Nanobody substitutions against a DUF3489 domain-containing protein

The target is a DUF3489 domain-containing protein from Rhodobacterales, or possibly one domain of it: MTTTKKTECNQADAKATKHTSKPKPYKKARLAAMLSRPRGATQSQLEKALGWQPHSVRAAISQLRKGGADVLLDRSGKTPTYRIDAAA

The starting binder is a nanobody (VHH): EVQLVESGGGLVQPGGSLRLSCAASGFIESVPLYGWFRQAPGQEREFVALIFRRTGATDYEDSAKGRFTISRDNAKNTVYLQMNSLKPEDTGVYFCAAFSLDRPTDSILEYWGQGTQVTVSS

Co-folded model of the target and the binder:
Amino acid sequence: MTTTKKTECNQADAKATKHTSKPKPYKKARLAAMLSRPRGATQSQLEKALGWQPHSVRAAISQLRKGGADVLLDRSGKTPTYRIDAAA
Amino acid sequence: EVQLVESGGGLVQPGGSLRLSCAASGFIESVPLYGWFRQAPGQEREFVALIFRRTGATDYEDSAKGRFTISRDNAKNTVYLQMNSLKPEDTGVYFCAAFSLDRPTDSILEYWGQGTQVTVSS
């Protein structure tokens, strides 16, 4: 049986679950998922969704790049936006 | 709507190896991201590894780097975790997760398997 939890303690839904503890490893997966959206995510959106400081967001993105993720910072719109590049 | 079934857990001695499998089914064509997580008794669930379905790009928790390898076989809709050089601190229930997008709301949906037990004990 697939287990789904709605609480913030041990597992969090992708929907905005807020808590005040230090960033957890689960939040790296949420970061990666947000970057995979067609519209990507701005720095501010990532900070707010994850409860992270700006440098923590940048550090996690650096780690994704080291693992082969082609994370672009698109400056063509009103607000710079991070996005996973879909091009091969 | 996404089902995940883990297998491959067991009891091993320190230094041993295990390969976990996660079979995905349901509405999986739009799932961009899979991961492995683990939870020791009395601890919070922690991230182990993630993989992007399309590109195969990966990321690892620091303690897993160099010992664990996440991979996928898109033809079989299966994600793997090869665990080498296992240590007692790797003991726990290992969960496969899928992270999907709800296009109407742009929300992240999480799907979790039931978990498979890994015990590393001398």
């Amino acid at each position: 049986m697939t287990t789904t939890k709605k609480t913030e303690c041990n597992q969090a839904d992708a929907k905005a679950t807020k808590h005040t503890s230090k960033p957890k490893p689960y939040k790296k997966a949420r970061l990666a998922a947000m970057l995979s959206r067609p519209r990507g995510a701005t720095q501010s959106q990532l900070e707010k969704a994850l409860g992270w400081q700006p440098h923590s967001v940048r550090a996690a993105i650096s780690q994704l790049r080291k693992g082969g993720a082609d994370v672009l910072l698109d400056r063509s719109g009103k607000t710079p936006t991070y996005r996973i590049d879909a091009a091969a | 709507e996404v089902q995940l079934v883990e297998s491959g857990g067991g009891l091993v001695q320190p230094g041993g190896s295990l390969r976990l499998s996660c079979a995905a089914s349901g509405f999986i064509e739009s799932v961009p991201l899979y991961g492995w997580f683990r939870q020791a008794p009395g601890q919070e669930r922690e991230f182990v590894a993630l993989i992007f379905r399309r590109t195969g790009a990966t990321d690892y928790e620091d303690s897993a780097k160099g010992r664990f390898t996440i991979s996928r076989d898109n033809a079989k809709n299966t994600v793997y975790l090869q665990m080498n050089s296992l240590k007692p601190e790797d003991t726990g229930v290992y969960f496969c997760a899928a992270f999907s997008l709800d296009r109407p709301t742009d929300s992240i949906l999480e799907y979790w398997g039931q978990g498979t037990q890994v015990t590393v004990s001398s």

The site includes the target's helical residues K28, A29, A32, A33, S36, Q63, L64 and G67, strand residue I84, and loop residues around Y26, R37, A69 and A86. Numbering is sequential along each chain, not by an antibody scheme. All structures and binding effects here are computed, and none has been tested experimentally. Each trial makes substitutions in the working design, meaning the best binder so far.

Trial 1. Q: The binder's D106, in CDR3, rests against target R37 and forms a salt bridge with it. How is binding affected by D106G? A: Negatively, the prediction says, so D106 stays. The variant cannot be placed reliably on the target. Glycine removes the charge pair and may also loosen the loop.

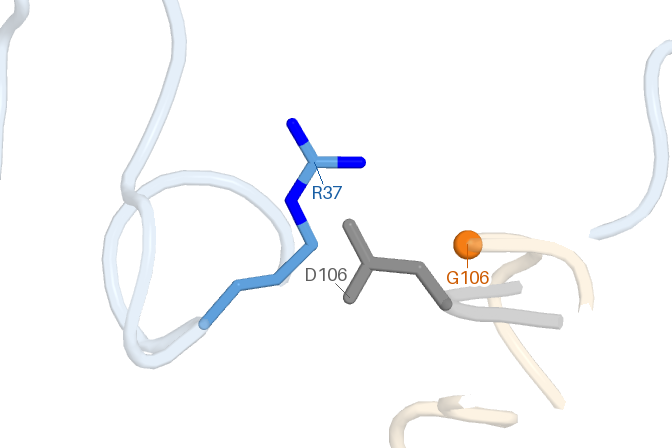
D106G is overlaid on the earlier pose by target R37, with the old residue gray, the new one orange and the target blue. In every panel, a dashed line is a polar contact in that particular model; the text counts only contacts that most of the models share.

Trial 2. Q: Binder D59 pairs with target K28 and touches L64, while binder D106 pairs with target R37 and binder E110 hydrogen-bonds to target Y26. Is the interaction likely to be reinforced by D59L+D106E+E110H? A: No, it is predicted to stay about the same, and the set is dropped. In a shifted pose, L59 lies against target K28, Q63 and L64, E106 keeps the salt bridge, and H110 has no stable partner. Added packing may offset the lost polar contacts.

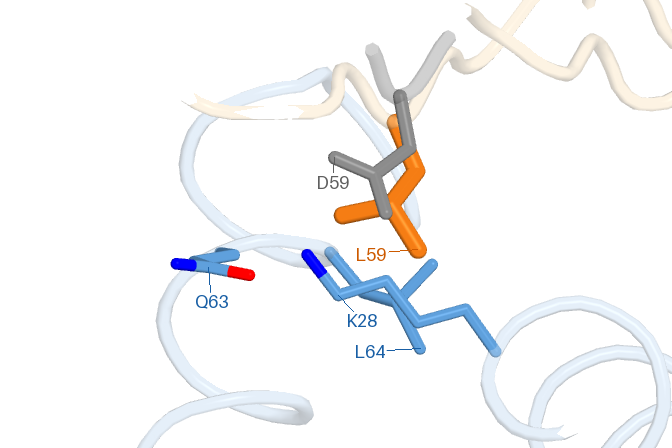
D59L is shown with target K28, Q63 and L64.

Trial 3. Q: Binder F52, in CDR2, covers target A32, A69 and I84, while D106 and E110 hold target R37 and Y26. My budget covers only improvements, so does F52W+D106E+E110G qualify? A: It doesn't; predicted binding goes down, with no dependable pose. Trial 2 tolerates D106E and the loss of E110, which casts suspicion on the bulky tryptophan, though glycine could also contribute.

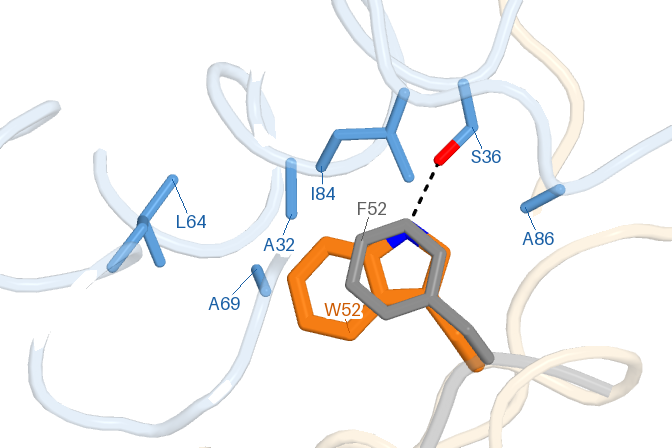
F52W is shown with target A32, L64, A69 and I84.

Trial 4. Q: Binder P32, in CDR1, touches target S36. Does P32K rate as positive, negative or null for affinity? A: Positive, most likely, by the prediction, and it joins the working design. Lysine touches the same serine in a shifted pose, so the contacts do not explain the gain. Releasing proline's backbone constraint may help CDR1 settle.

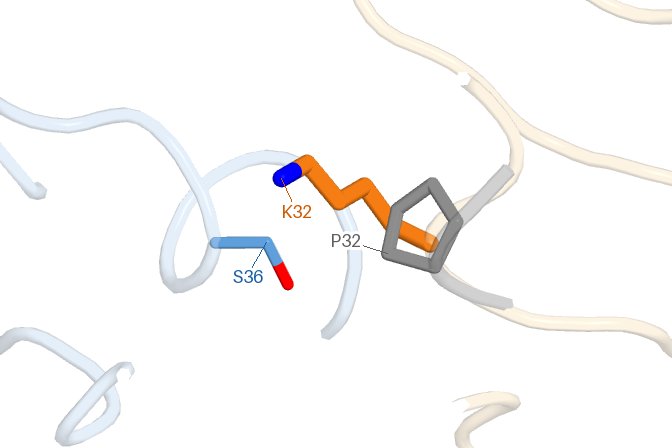
P32K appears beside target S36, with the old binder overlaid on the new pose.

Trial 5. Q: In CDR3, L109 has no lasting target contact and E110 now only grazes target Y26. Can L109P+E110P out-bind the working design? A: No, it is predicted to fall far short. Neither proline engages the target steadily, the pose moves, and neighboring I108 loses target A33 and M34. Consecutive prolines probably distort the loop that positions it.

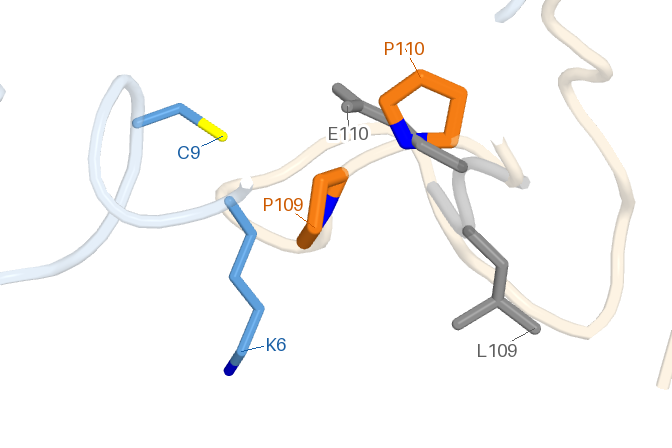
L109P+E110P appears with target K6 and C9, with the old binder overlaid on the new pose.

Trial 6. Q: Binder D59 meets target K28 and L64, binder I108 meets target A33 and M34, and binder R103 has no steady partner. How is binding affected by D59Y+R103T+I108A? A: Very negatively in the model, which finds no reliable pose. Losing a salt bridge and a hydrophobic contact together is a plausible cause, but their shares cannot be separated.

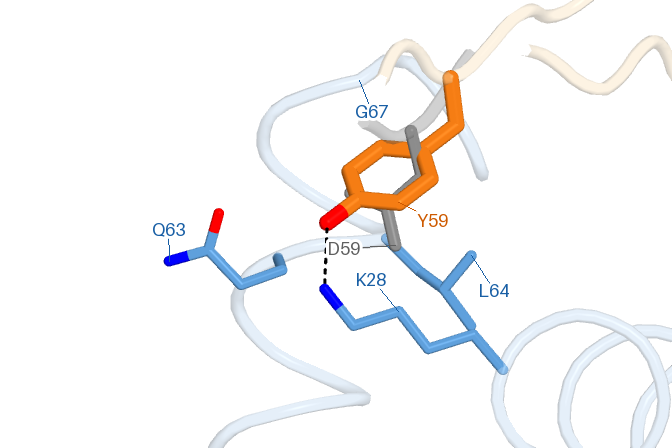
D59Y is shown with target K28, Q63, L64 and G67.

Trial 7. Q: L101, in CDR3, leans on target R37. Is the interaction likely to be reinforced by L101D? A: No, it is expected to be undermined. Aspartate touches R37 without forming a salt bridge. The pose shifts, and binder D106 and I108 gain a backbone hydrogen bond and packing, respectively, with that arginine. Leucine's nonpolar surface may suit this spot better than a charge that must shed water.

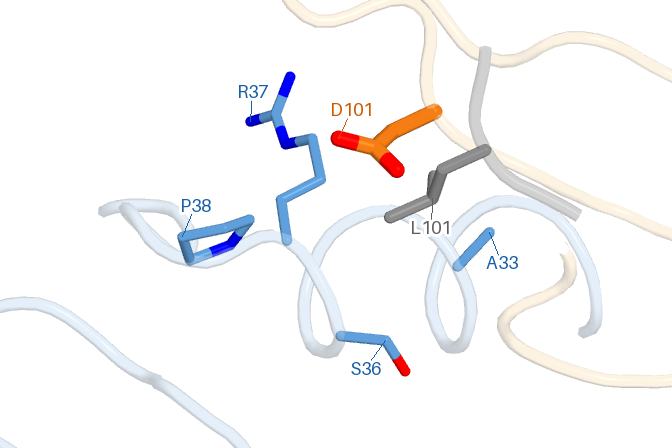
L101D is shown with target A33, S36, R37 and P38.

Trial 8. Q: Neither F27 in CDR1 nor Y111 in CDR3 touches the target consistently. If I can fund only gains, does F27L+Y111T qualify? A: It doesn't; computed binding is flat, and the working design stands. The pose moves, but neither replacement finds a stable partner, which probably explains the indifference.

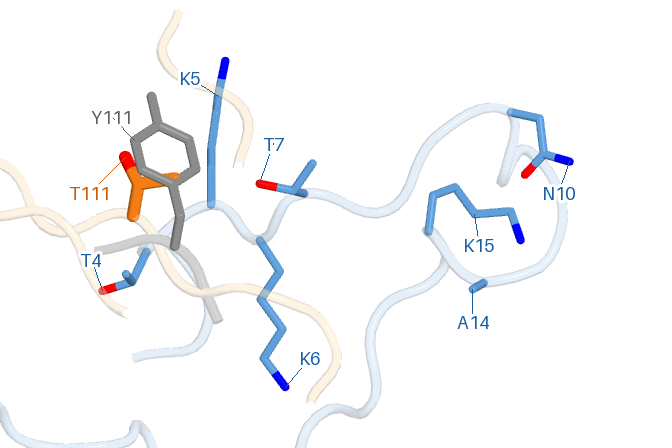
Y111T is shown with target residues including K6, T7 and N10.

Trial 9. Q: Binder F52 now covers target A32, L64, A69 and I84, while D59 pairs with target K28 and I108 lies on target A33 and M34. How does F52Y+D59G+I108Y rate for affinity? A: Strongly negative, as modeled, and no trustworthy pose emerges. The larger, more polar tyrosines may fit these nonpolar patches poorly, while glycine removes a salt bridge.

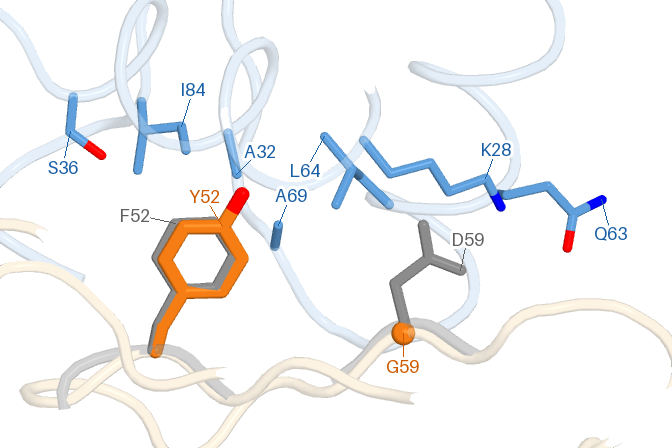
F52Y+D59G is overlaid on the earlier pose near target K28, A32, L64 and I84.

Trial 10. Q: Binder L101 still rests on target R37. Can L101R out-bind the working design? A: No, its predicted binding falls short. In a shifted pose, arginine reaches target R37 and P38, and binder I108 also gains contact with R37. Like charges may repel, but since aspartate also loses, a preference for an uncharged side chain is the simpler inference.

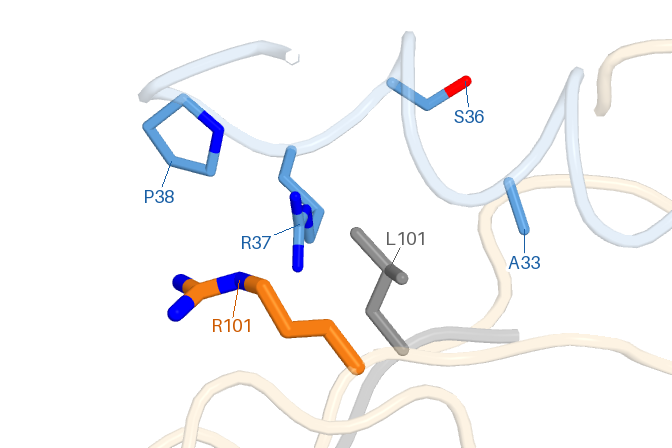
L101R is shown with target A33, S36, R37 and P38.

Trial 11. Q: In CDR3, P104 and S107 lack steady contacts, while I108 touches target A33 and M34. How is binding affected by P104G+S107E+I108V? A: Positively, by the prediction, and all three are carried forward. The pose shifts, V108 sits on target R30 and A33, and binder L50 gains target L64. G104 and E107 have no stable partners. Loop flexibility or an added negative charge facing a basic target could help, but no substitution is isolated.

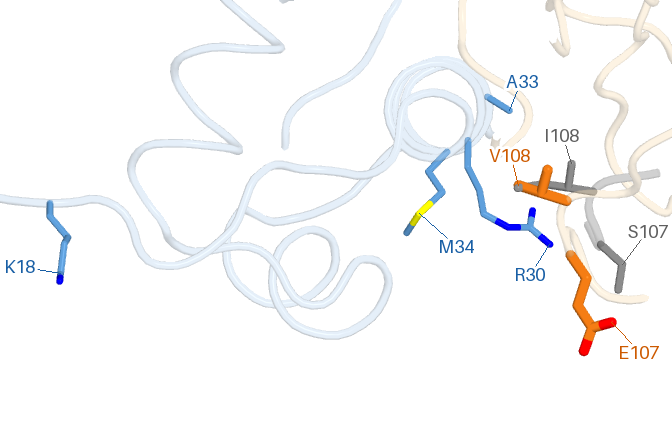
S107E+I108V is shown with target K18, R30, A33 and M34.

Trial 12. Q: Binder V108 touches target R30 and A33, whereas binder G104 and L109 make no lasting contact. Is G104A+V108I+L109I likely to reinforce the interaction? A: No, the model suggests it is undermined. I108 additionally reaches target M34 and R37, but the pose shifts and binder L50 loses target L64. A104 and I109 remain unengaged. A less favorable loop shape may outweigh the extra packing.

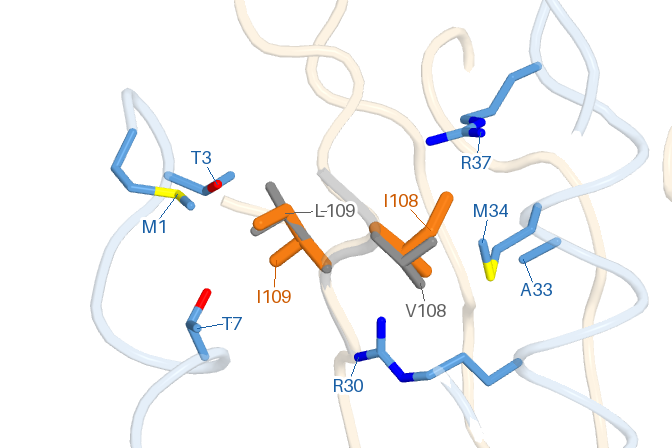
V108I+L109I appears with target R30, A33, M34 and R37, with the old binder overlaid on the new pose.

Trial 13. Q: In CDR2, L50 touches target A29 and L64, and D59 pairs with target K28; in CDR3, D106 rests on target R37. On a budget reserved for improvements, does L50I+D59Y+D106A qualify? A: It doesn't; predicted binding drops sharply. I50 keeps only target A29, and A106 merely brushes target R37. Y59 lies against target K28, Q63 and L64 and hydrogen-bonds to Q63, while binder E61 takes over the salt bridge. These gains apparently cannot replace the original contacts.

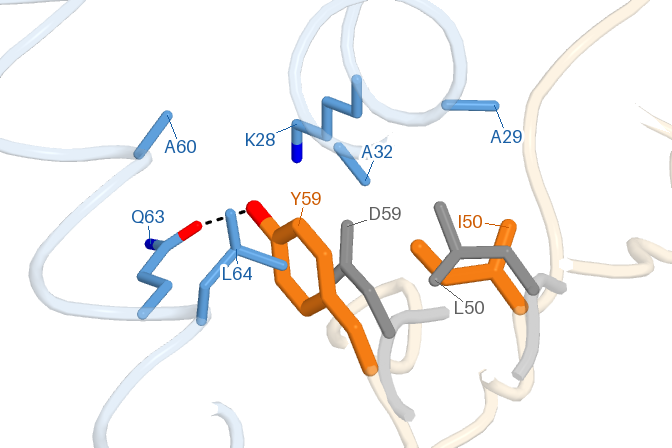
L50I+D59Y is shown with target K28, A29, Q63 and L64.

Trial 14. Q: L33 in CDR1 covers target A29, A32 and A33, and F99 in CDR3 touches target A29. Is L33F+F99Y positive, negative or null for affinity? A: Most likely positive, as computed, and both enter the working design. Each keeps its partners. Binder Y60 gains a backbone hydrogen bond to target K28, though binder K65 brings a like charge close. Binder L101 moves from target R37 to P38, and binder L50 and F52 lose target L64. A flat ring may cover the small alanines better, but either substitution could be responsible.

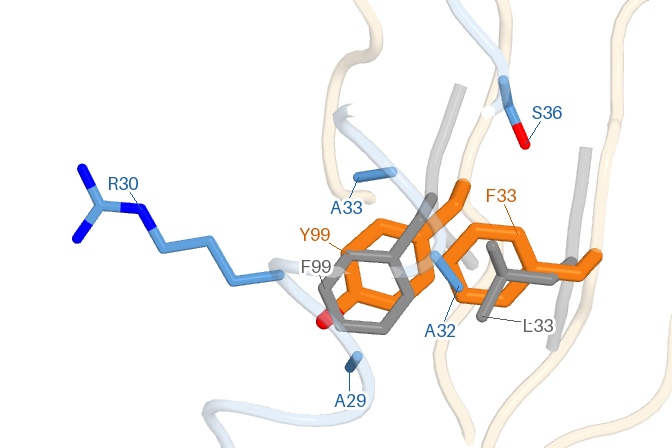
L33F+F99Y is shown with target A29, A32 and A33.

Trial 15. Q: Binder V108 now touches target A33 and S36. Can V108I alone out-bind the working design? A: No, it ties in the prediction, so valine stays. Isoleucine has the same partners, and its extra carbon seems immaterial. This hints that trial 12's loss involves the other substitutions, although the background differs.

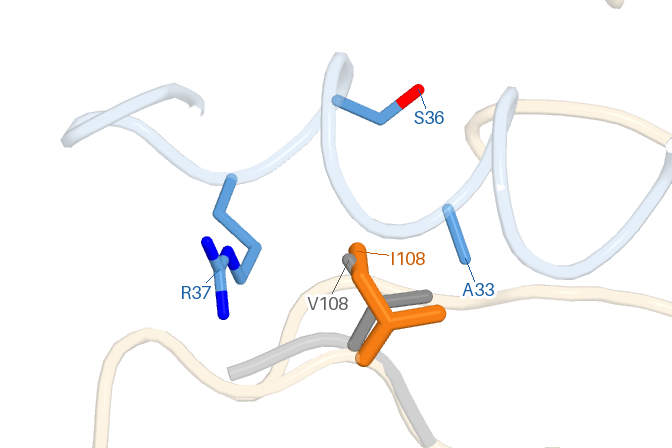
V108I is shown with target A33, S36 and R37.

Trial 16. Q: Binder F33 covers target A29, A32 and A33, and R54 in CDR2 hydrogen-bonds to the backbone of target A86. How is binding affected by F33M+R54F? A: Very negatively, the model predicts. M33 keeps the alanine contacts, but F54 only skims target A86, and the shifted pose loses binder Y60's bond to target K28. Removing arginine's hydrogen bond and exchanging a rigid ring for a flexible chain may both cost.

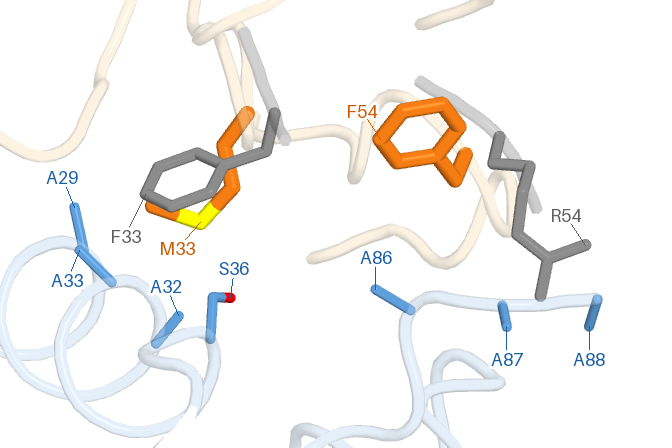
F33M+R54F is shown with target A29, A32, A33 and A86.

Trial 17. Q: Binder F33 lies on the same alanines, F52 on target I84, and V108 on target A33 and S36. Is the interaction likely to be reinforced by F33W+F52V+V108W? A: No, it is predicted to be badly undermined, with no credible pose. The tryptophans may crowd the helix, while valine may be too short to reach target I84.

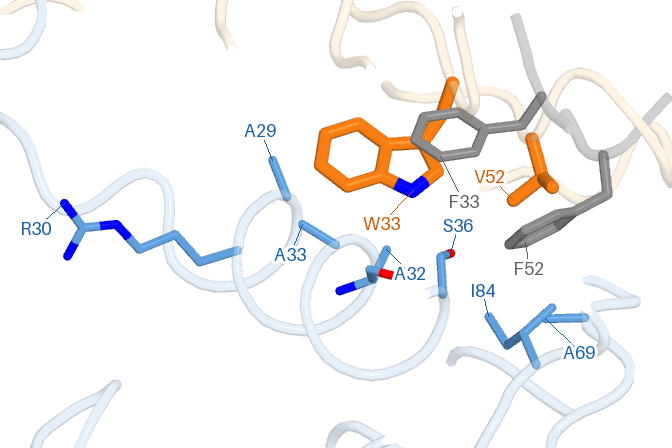
F33W+F52V is shown with target A29, A32, A33, A69 and I84.

The best design, from trial 14, carries P32K+L33F+F99Y+P104G+S107E+I108V. Its interface is modeled with confidence, and it is predicted to bind far better than the start.

Its sequence is: EVQLVESGGGLVQPGGSLRLSCAASGFIESVKFYGWFRQAPGQEREFVALIFRRTGATDYEDSAKGRFTISRDNAKNTVYLQMNSLKPEDTGVYFCAAYSLDRGTDEVLEYWGQGTQVTVSS

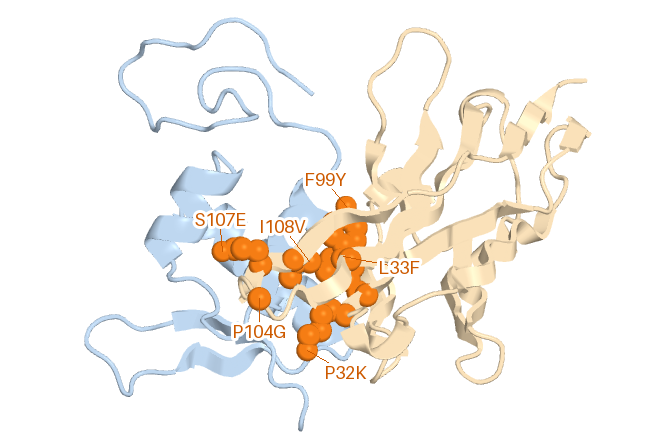
The final complex shows the target in pale blue, the binder in pale orange and the substituted side chains as orange spheres.

The predictions favor a binder that covers the target's alanine-rich helix with nonpolar side chains of fitting size: aromatic F33 and Y99, gained as a pair, and valine or isoleucine at 108. Lysine is preferred to proline at binder position 32. Framework F37, F47 and W112 surround target Y26, and binder F52 meets target I84.

Polar contacts border this core. Binder D59 pairs with target K28 and, in the final model, binder E107 with target R37, while binder R54 and T58 hydrogen-bond to the target backbone at A86 and G67. The predictions also favor keeping an acid at binder position 106, whereas leucine at 59 is tolerated in one combination. They disfavor either charge at 101 and paired prolines at 109 and 110. On the weaker evidence of combined substitutions, they also disfavor replacing F52 or R54, tyrosine at 59, and alanine or large aromatics at 108.